Substitutions in a minibinder against phosphoglycerate mutase

The target is a bacterial protein annotated as a phosphoglycerate mutase. Its binding site consists of loops and short stretches of strand, where small nonpolar side chains lie among aspartates, arginines and a histidine.

Target sequence: MRRLILLRHTKADPAAAGISDHARPLNVRGAAAADLIGAYMARHHLIPDAVVCSTAQRTRDTWAHVAHQLGDPPAATFERRVYEAPAERLLATVRPVPDEAHAVLMVGHNPGLQELATALIATGDVEERERLREKLPTGGLIVIDFAVDAWTDVHPRSGRLDRFVTPKSLEDDTV

The starting design is a 69-residue minibinder that meets this site with two helices: SEDERLAAEIAFTEELLAYQRKVLANPDNLTPAEEEMVKRVIEKLERRLERLRAERERRRRSGGGRRRR

The predicted pose of the binder on its target:
């Protein structure tokens, strides 16, 4: 079994003069949301064996907060190819991950993350799949399981949605 | 236990196989390329299921599960 964990970066500061999109950092609420997601991941044993993170500042910040909550996670590989990439390029960054990594976390951006998740998911809770198709908010966490022996065997319509969690759903304490 | 883990992986593989077979039976929204991909995914799931079932049976025979004395 292989597990792909997709995380959309949390809320960033708006664009400002002299700061490129790539360099925009998390805002205070985004940092708190990343801590909340990281604590959820630790509590629910969503521990990655490999981490692929976009080079954007907001994704680095999100990972830093999540990593702090996980205790001793693996080092992230920072990939420019993940920065605002389309679904096909995102999938191409997962396939070369060593097969001994059973759980992969990708920290990235929309619309590519939502498109990738929607393309990969075949089964799972109907209501959660519909929620995901409608919106993947900042800090949204998607867990997809695949009945495969290698990452190169991950294909469209080959995964089961295990869960879809958002900072809002965790704050409401109703999940 | 390893037997419970193998049983869970078998059930998961069966779930995905049933989904893909249903998709192939109703190809209205499939391009020819998508249909070919679904066939390949079914083949891989069938082989995986065979391997998992064989592994579970092997462990039961070798005393990993229900050996009697």
């Amino acid at each position: 079994m292989r597990r792909l964990i997709l995380l959309r970066h949390t809320k960033a500061d708006p664009a400002a003069a002299g700061i490129s999109d790539h360099a925009r950092p998390l805002n205070v609420r985004g940092a708190a949301a990343a801590d909340l997601i990281g604590a959820y991941m630790a509590r629910h044993h969503l521990i990655p064996d490999a981490v692929v993170c976009s080079t954007a500042q907001r994704t680095r910040d999100t990972w830093a907060h999540v990593a702090h909550q996980l205790g001793d996670p693996p080092a992230a590989t920072f990939e420019r190819r993940v920065y605002e990439a389309p679904a096909e390029r995102l999938l191409a960054t997962v396939r070369p991950v060593p097969d001994e990594a059973h759980a992969v976390l990708m920290v990235g951006h929309n619309p590519g993350l939502q498109e990738l998740a929607t393309a990969l998911i075949a089964t799972g809770d109907v209501e959660e799949r519909e929620r995901l198709r409608e919106k993947l908010p900042t800090g949204g966490l998607i867990v997809i399981d695949f009945a495969v022996d290698a990452w190169t065997d991950v294909h469209p319509r080959s995964g089961r949605l295990d869960r879809f969690v958002t900072p809002k759903s965790l704050e409401d304490d109703t999940v | 236990s390893e037997d419970e883990r193998l049983a869970a992986e078998i059930a998961f593989t069966e779930e995905l196989l049933a989904y893909q077979r249903k998709v192939l039976a109703n190809p209205d929204n499939l391009t020819p390329a998508e249909e070919e991909m679904v066939k390949r995914v079914i083949e891989k799931l069938e082989r995986r299921l065979e391997r998992l079932r064989a592994e579970r049976e092997r462990r039961r025979r070798s005393g990993g599960g229900r050996r009697r004395r």

Every structure and every effect on binding described here comes from a computer prediction, not from a measurement. Each variant is built on the best design so far, the incumbent, and compared with it. Substitutions are always in the binder.

Glu9Ser+Gln20Trp changes the first helix, where Glu9 grazes target Met1 and Gln20 hydrogen-bonds to the backbone of target Arg157. The variant is predicted to bind far worse. It has no reliable placement on the target. Tryptophan may be too bulky to replace that polar contact, but the two substitutions cannot be judged separately.

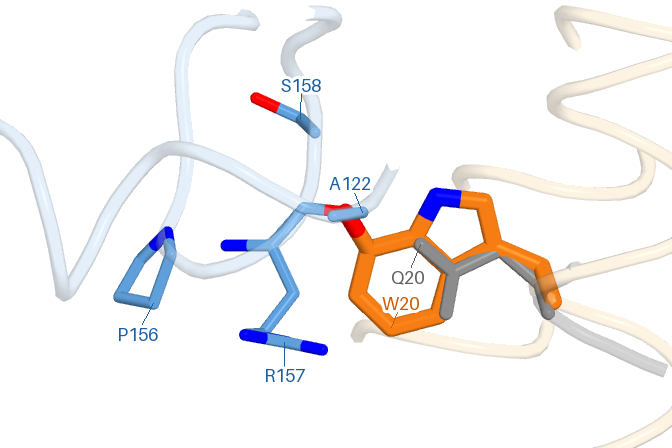
Gln20Trp near target Pro156, Arg157 and Ser158, with the old side chain gray, the new one orange and target residues blue. Throughout, dashed lines are the polar contacts of just the one model drawn; the text counts only contacts that most of the models share.

Gln20Arg+Met37Leu replaces the same glutamine along with Met37, which rests against target His155 and Pro156 from the second helix. The pair is predicted to weaken binding greatly, again leaving the pose uncertain. Both variants remove Gln20, which suggests that its hydrogen bond matters, although neither isolates it.

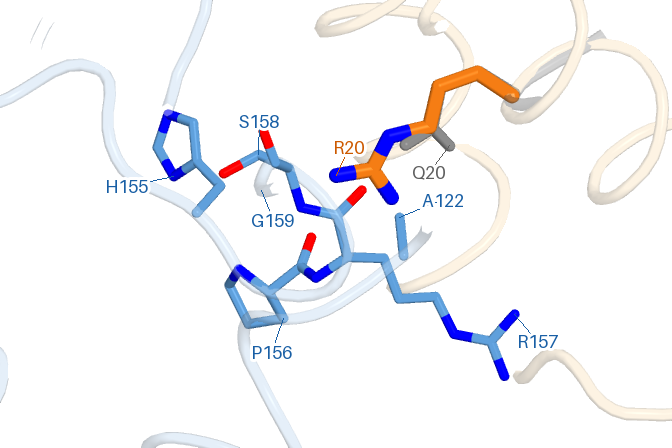
Gln20Arg, overlaid on the earlier pose, near target His155, Pro156 and Arg157.

Glu15Thr alters a first-helix residue that packs against and hydrogen-bonds to target Thr123 while forming a salt bridge with target Arg160. Predicted binding is far worse, and no dependable pose emerges. Threonine probably lacks both the reach and the charge to serve these partners.

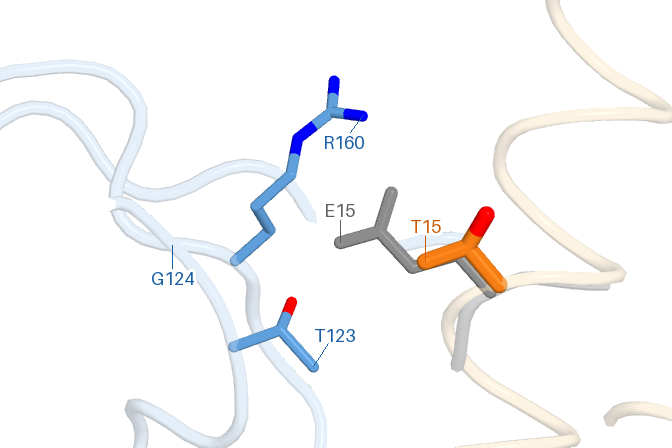
Glu15Thr, overlaid on the earlier pose, near target Thr123 and Arg160.

Val41Phe enlarges a second-helix residue that lies against target His155. This is predicted to strengthen binding greatly, and the variant becomes the incumbent. Phe41 keeps that contact and also reaches target Val148 and Ser158, although binder Met37 leaves target Pro156. The ring likely fills space that valine leaves open.

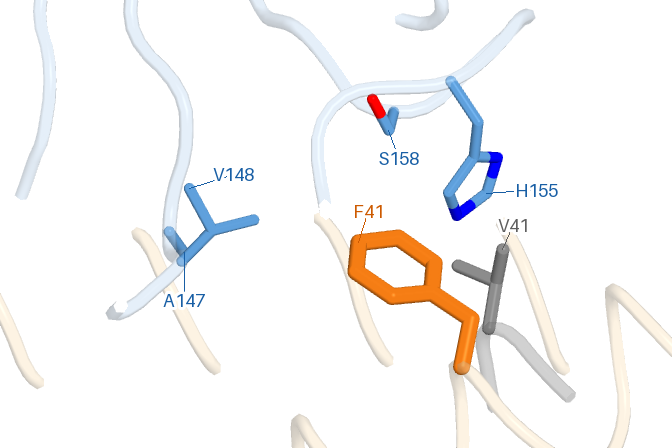
Val41Phe among target Val148, His155 and Ser158.

Lys44Gln changes a second-helix lysine that packs against target Asp153 and forms a salt bridge with it. The variant is predicted to bind far worse. Gln44 makes a hydrogen bond to the aspartate, and binder Phe41 loses touch with target Val148. A neutral partner appears to be a poor substitute for a charged one here.

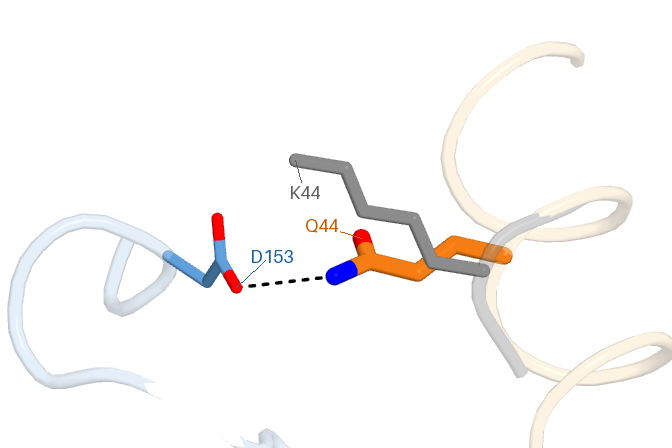
Lys44Gln beside target Asp153.

In the first helix, Tyr19Leu replaces a ring lying across target Ala122 and Thr123. A large loss of binding is predicted. Leu19 touches only the alanine, and binder Phe41 again parts from target Val148. Leucine may be too short to cover this loop.

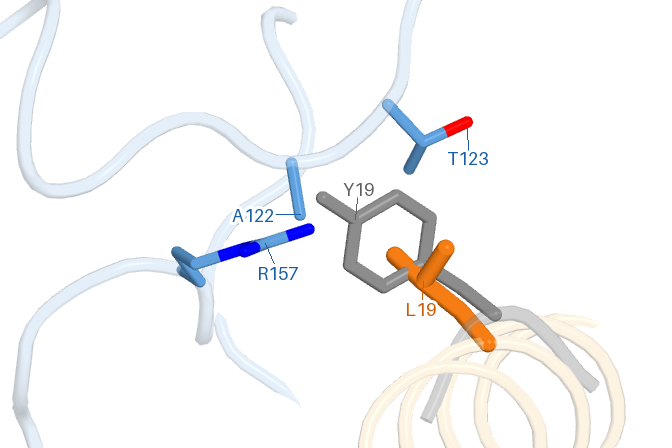
Tyr19Leu near target Ala122, Thr123 and Arg157.

Arg48Glu reverses the charge of a second-helix residue that leans on target Ala147 and pairs with target Asp149. It is predicted to weaken binding sharply. The pose is too uncertain to read new contacts, but repulsion from the aspartate is a plausible cause.

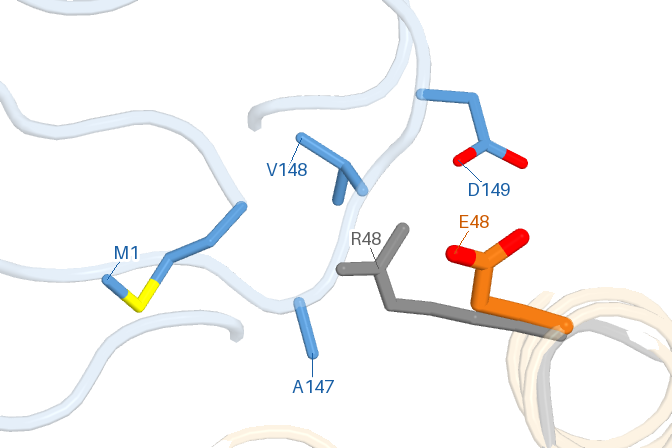
Arg48Glu, overlaid on the earlier pose, near target Ala147 and Asp149.

Val23Leu lengthens a first-helix side chain that has no consistent contact with the target. The variant is predicted to bind better and takes over as incumbent, carrying Phe41 with it. Leu23 just brushes target Arg157. The extra reach may help, though so light a contact explains little.

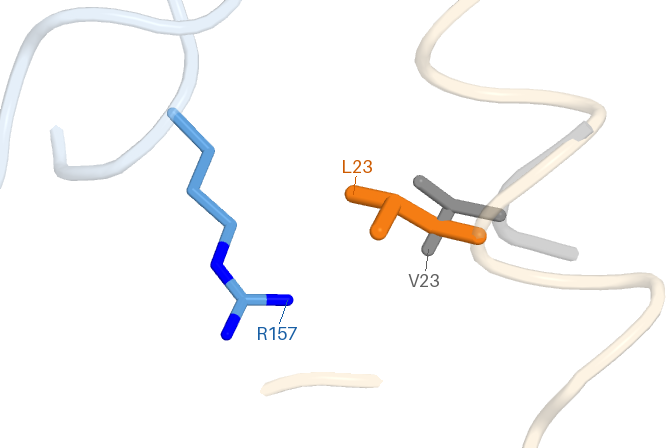
Val23Leu beside target Arg157.

Tyr19Glu puts an acid in place of the ring covering target Ala122 and Thr123. It is predicted to bind worse. Glu19 still touches both residues, which may be why its penalty is milder than leucine's. Neither replacement offers tyrosine's broad, flat face, which this loop seems to prefer.

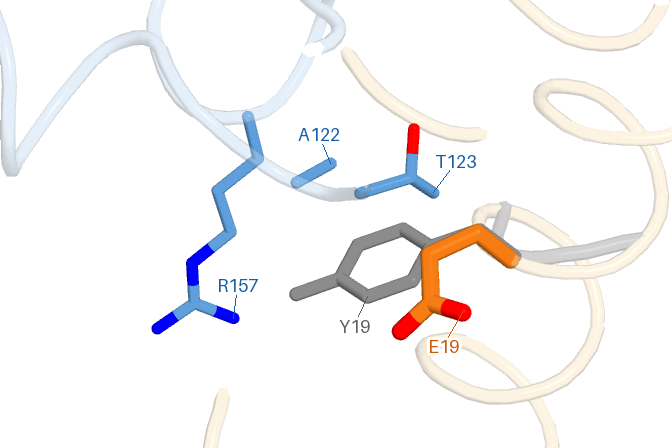
Tyr19Glu near target Ala122, Thr123 and Arg157.

Leu23Phe enlarges the residue that skims target Arg157. The substitution is predicted to weaken binding. Phe23 packs more fully against the arginine, so the contacts do not explain the loss. With leucine ahead of both valine and phenylalanine, an intermediate size may fit best.

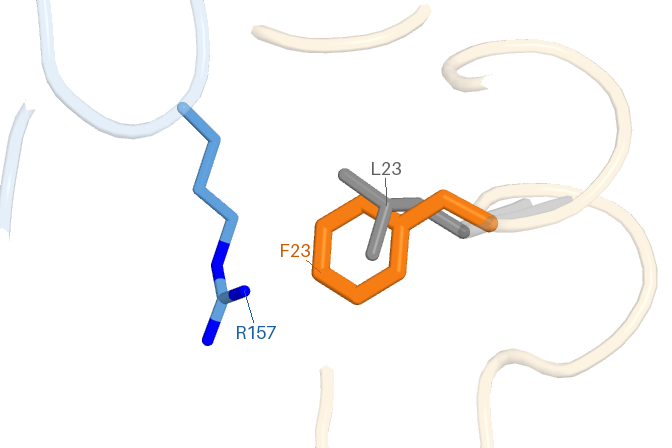
Leu23Phe beside target Arg157.

Lys44Arg exchanges one positive side chain for another where lysine packs and pairs with target Asp153. This variant is predicted to bind worse. The salt bridge survives, but the packing on the aspartate goes, as does the contact of binder Phe41 with target Val148. Together with the glutamine result, this suggests that both charge and shape count.

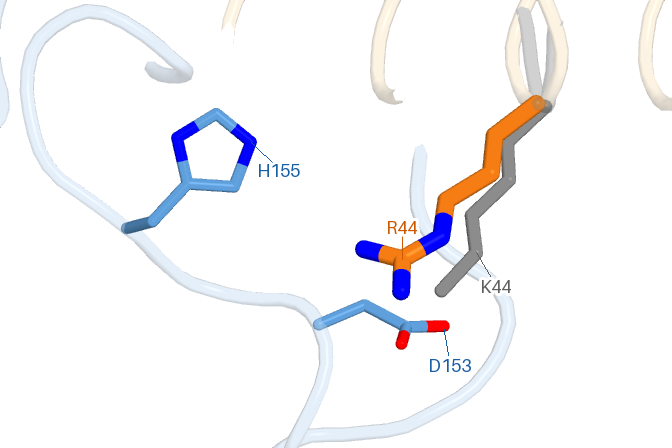
Lys44Arg near target Asp153 and His155.

Lys44Arg+Arg48Lys swaps the basic residues facing target Asp153 and target Ala147 and Asp149, respectively. Binding is predicted to be far weaker. Both positions retain their packing and salt bridges, so the contacts offer no explanation. Since Lys44Arg alone costs less, Arg48Lys probably adds to the penalty, at least in this combination.

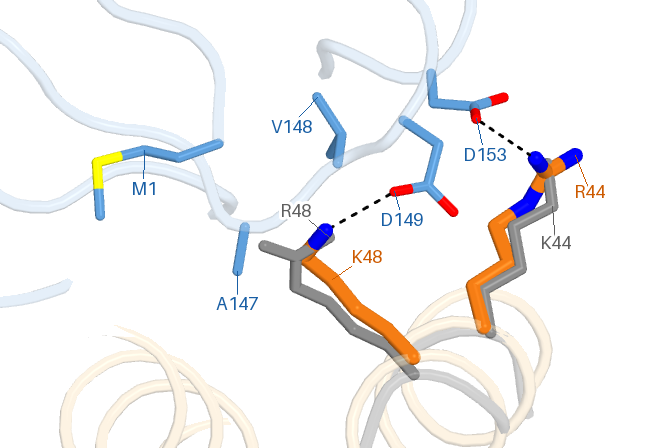
Lys44Arg+Arg48Lys near target Ala147, Asp149 and Asp153.

Leu16Asn places a polar group where the first helix packs against target Ala147. It is predicted to weaken binding. Asn16 instead hydrogen-bonds to the backbone of target Ser158, while binder Glu15 loses its hydrogen bond and packing with target Thr123. The new bond apparently does not repay the lost nonpolar contact and the disturbed neighbor.

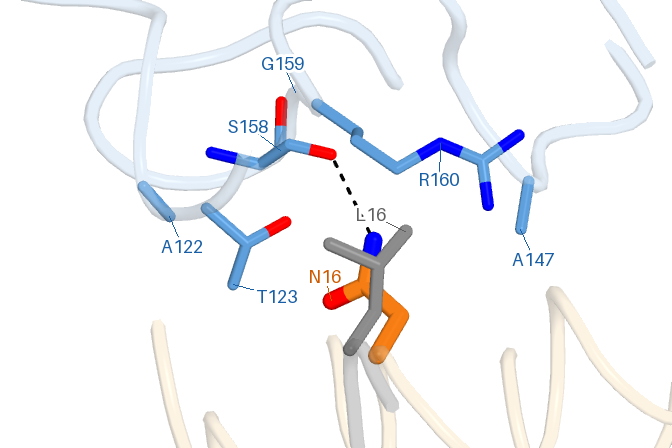
Leu16Asn among target Thr123, Ala147 and Ser158.

Leu30Glu changes a residue in the binder's loop that lightly touches target Arg157. The variant is predicted to bind worse. Glu30 gains a salt bridge with that arginine, which leaves the result unexplained by contacts. One possibility is that a peripheral ion pair barely offsets the cost of shedding water.

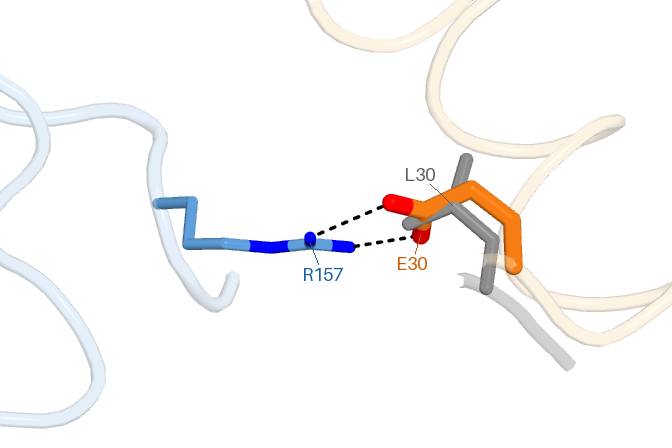
Leu30Glu beside target Arg157.

Phe12Leu+Met37Gln alters both helices. Phe12 sits against target Met1, Asp145, Phe146, Ala147 and Arg160, and Met37 against target His155. The pair is predicted to strengthen binding and is carried forward. Leu12 keeps all those partners except Phe146, and Gln37 stays on the histidine. Elsewhere, binder Glu9, Glu15 and Leu16 gain packing on target Met1, Arg160 and Ser158, respectively, while binder Lys44 keeps only its salt bridge to target Asp153. A smaller residue at position 12 may let the first helix settle closer, but neither substitution can be credited alone.

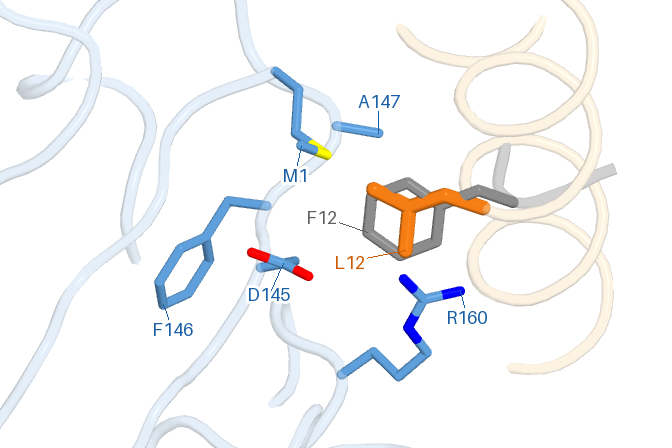
Phe12Leu among target Met1, Asp145, Phe146, Ala147 and Arg160.

The best design overall carries Phe12Leu+Val23Leu+Met37Gln+Val41Phe. It is predicted to bind far better than the start, and its interface is modelled with confidence.

Final sequence: SEDERLAAEIALTEELLAYQRKLLANPDNLTPAEEEQVKRFIEKLERRLERLRAERERRRRSGGGRRRR

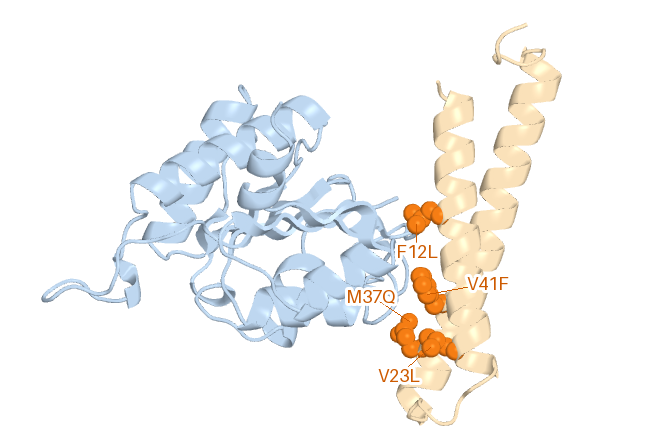
The final complex, with the target pale blue, the binder pale orange and the side chains of Phe12Leu+Val23Leu+Met37Gln+Val41Phe as orange spheres.

Against this target, the predictions favor a nonpolar center flanked by well-matched polar contacts. The clearest gain comes from phenylalanine at binder position 41, against target Val148, His155 and Ser158. Binder Leu16 suits target Ala147, and the ring of binder Tyr19 suits target Ala122 and Thr123. Leucine is the preferred size at position 23, and Leu12 and Gln37 are favored as a pair.

Around that center, the predictions favor binder Glu15 facing target Thr123 and Arg160, binder Lys44 facing target Asp153, and binder Arg48 facing target Asp149. Binder Arg51 also pairs with Asp149 but is untested, and binder Gln20 is probably worth keeping for its bond to the backbone of target Arg157. The predictions disfavor removing or reversing the charges at positions 15, 44 and 48, interchanging lysine and arginine at 44 and 48, giving up the ring at 19, and placing asparagine at 16, phenylalanine at 23 or glutamate at 30. A new hydrogen bond or salt bridge does not by itself bring better predicted binding.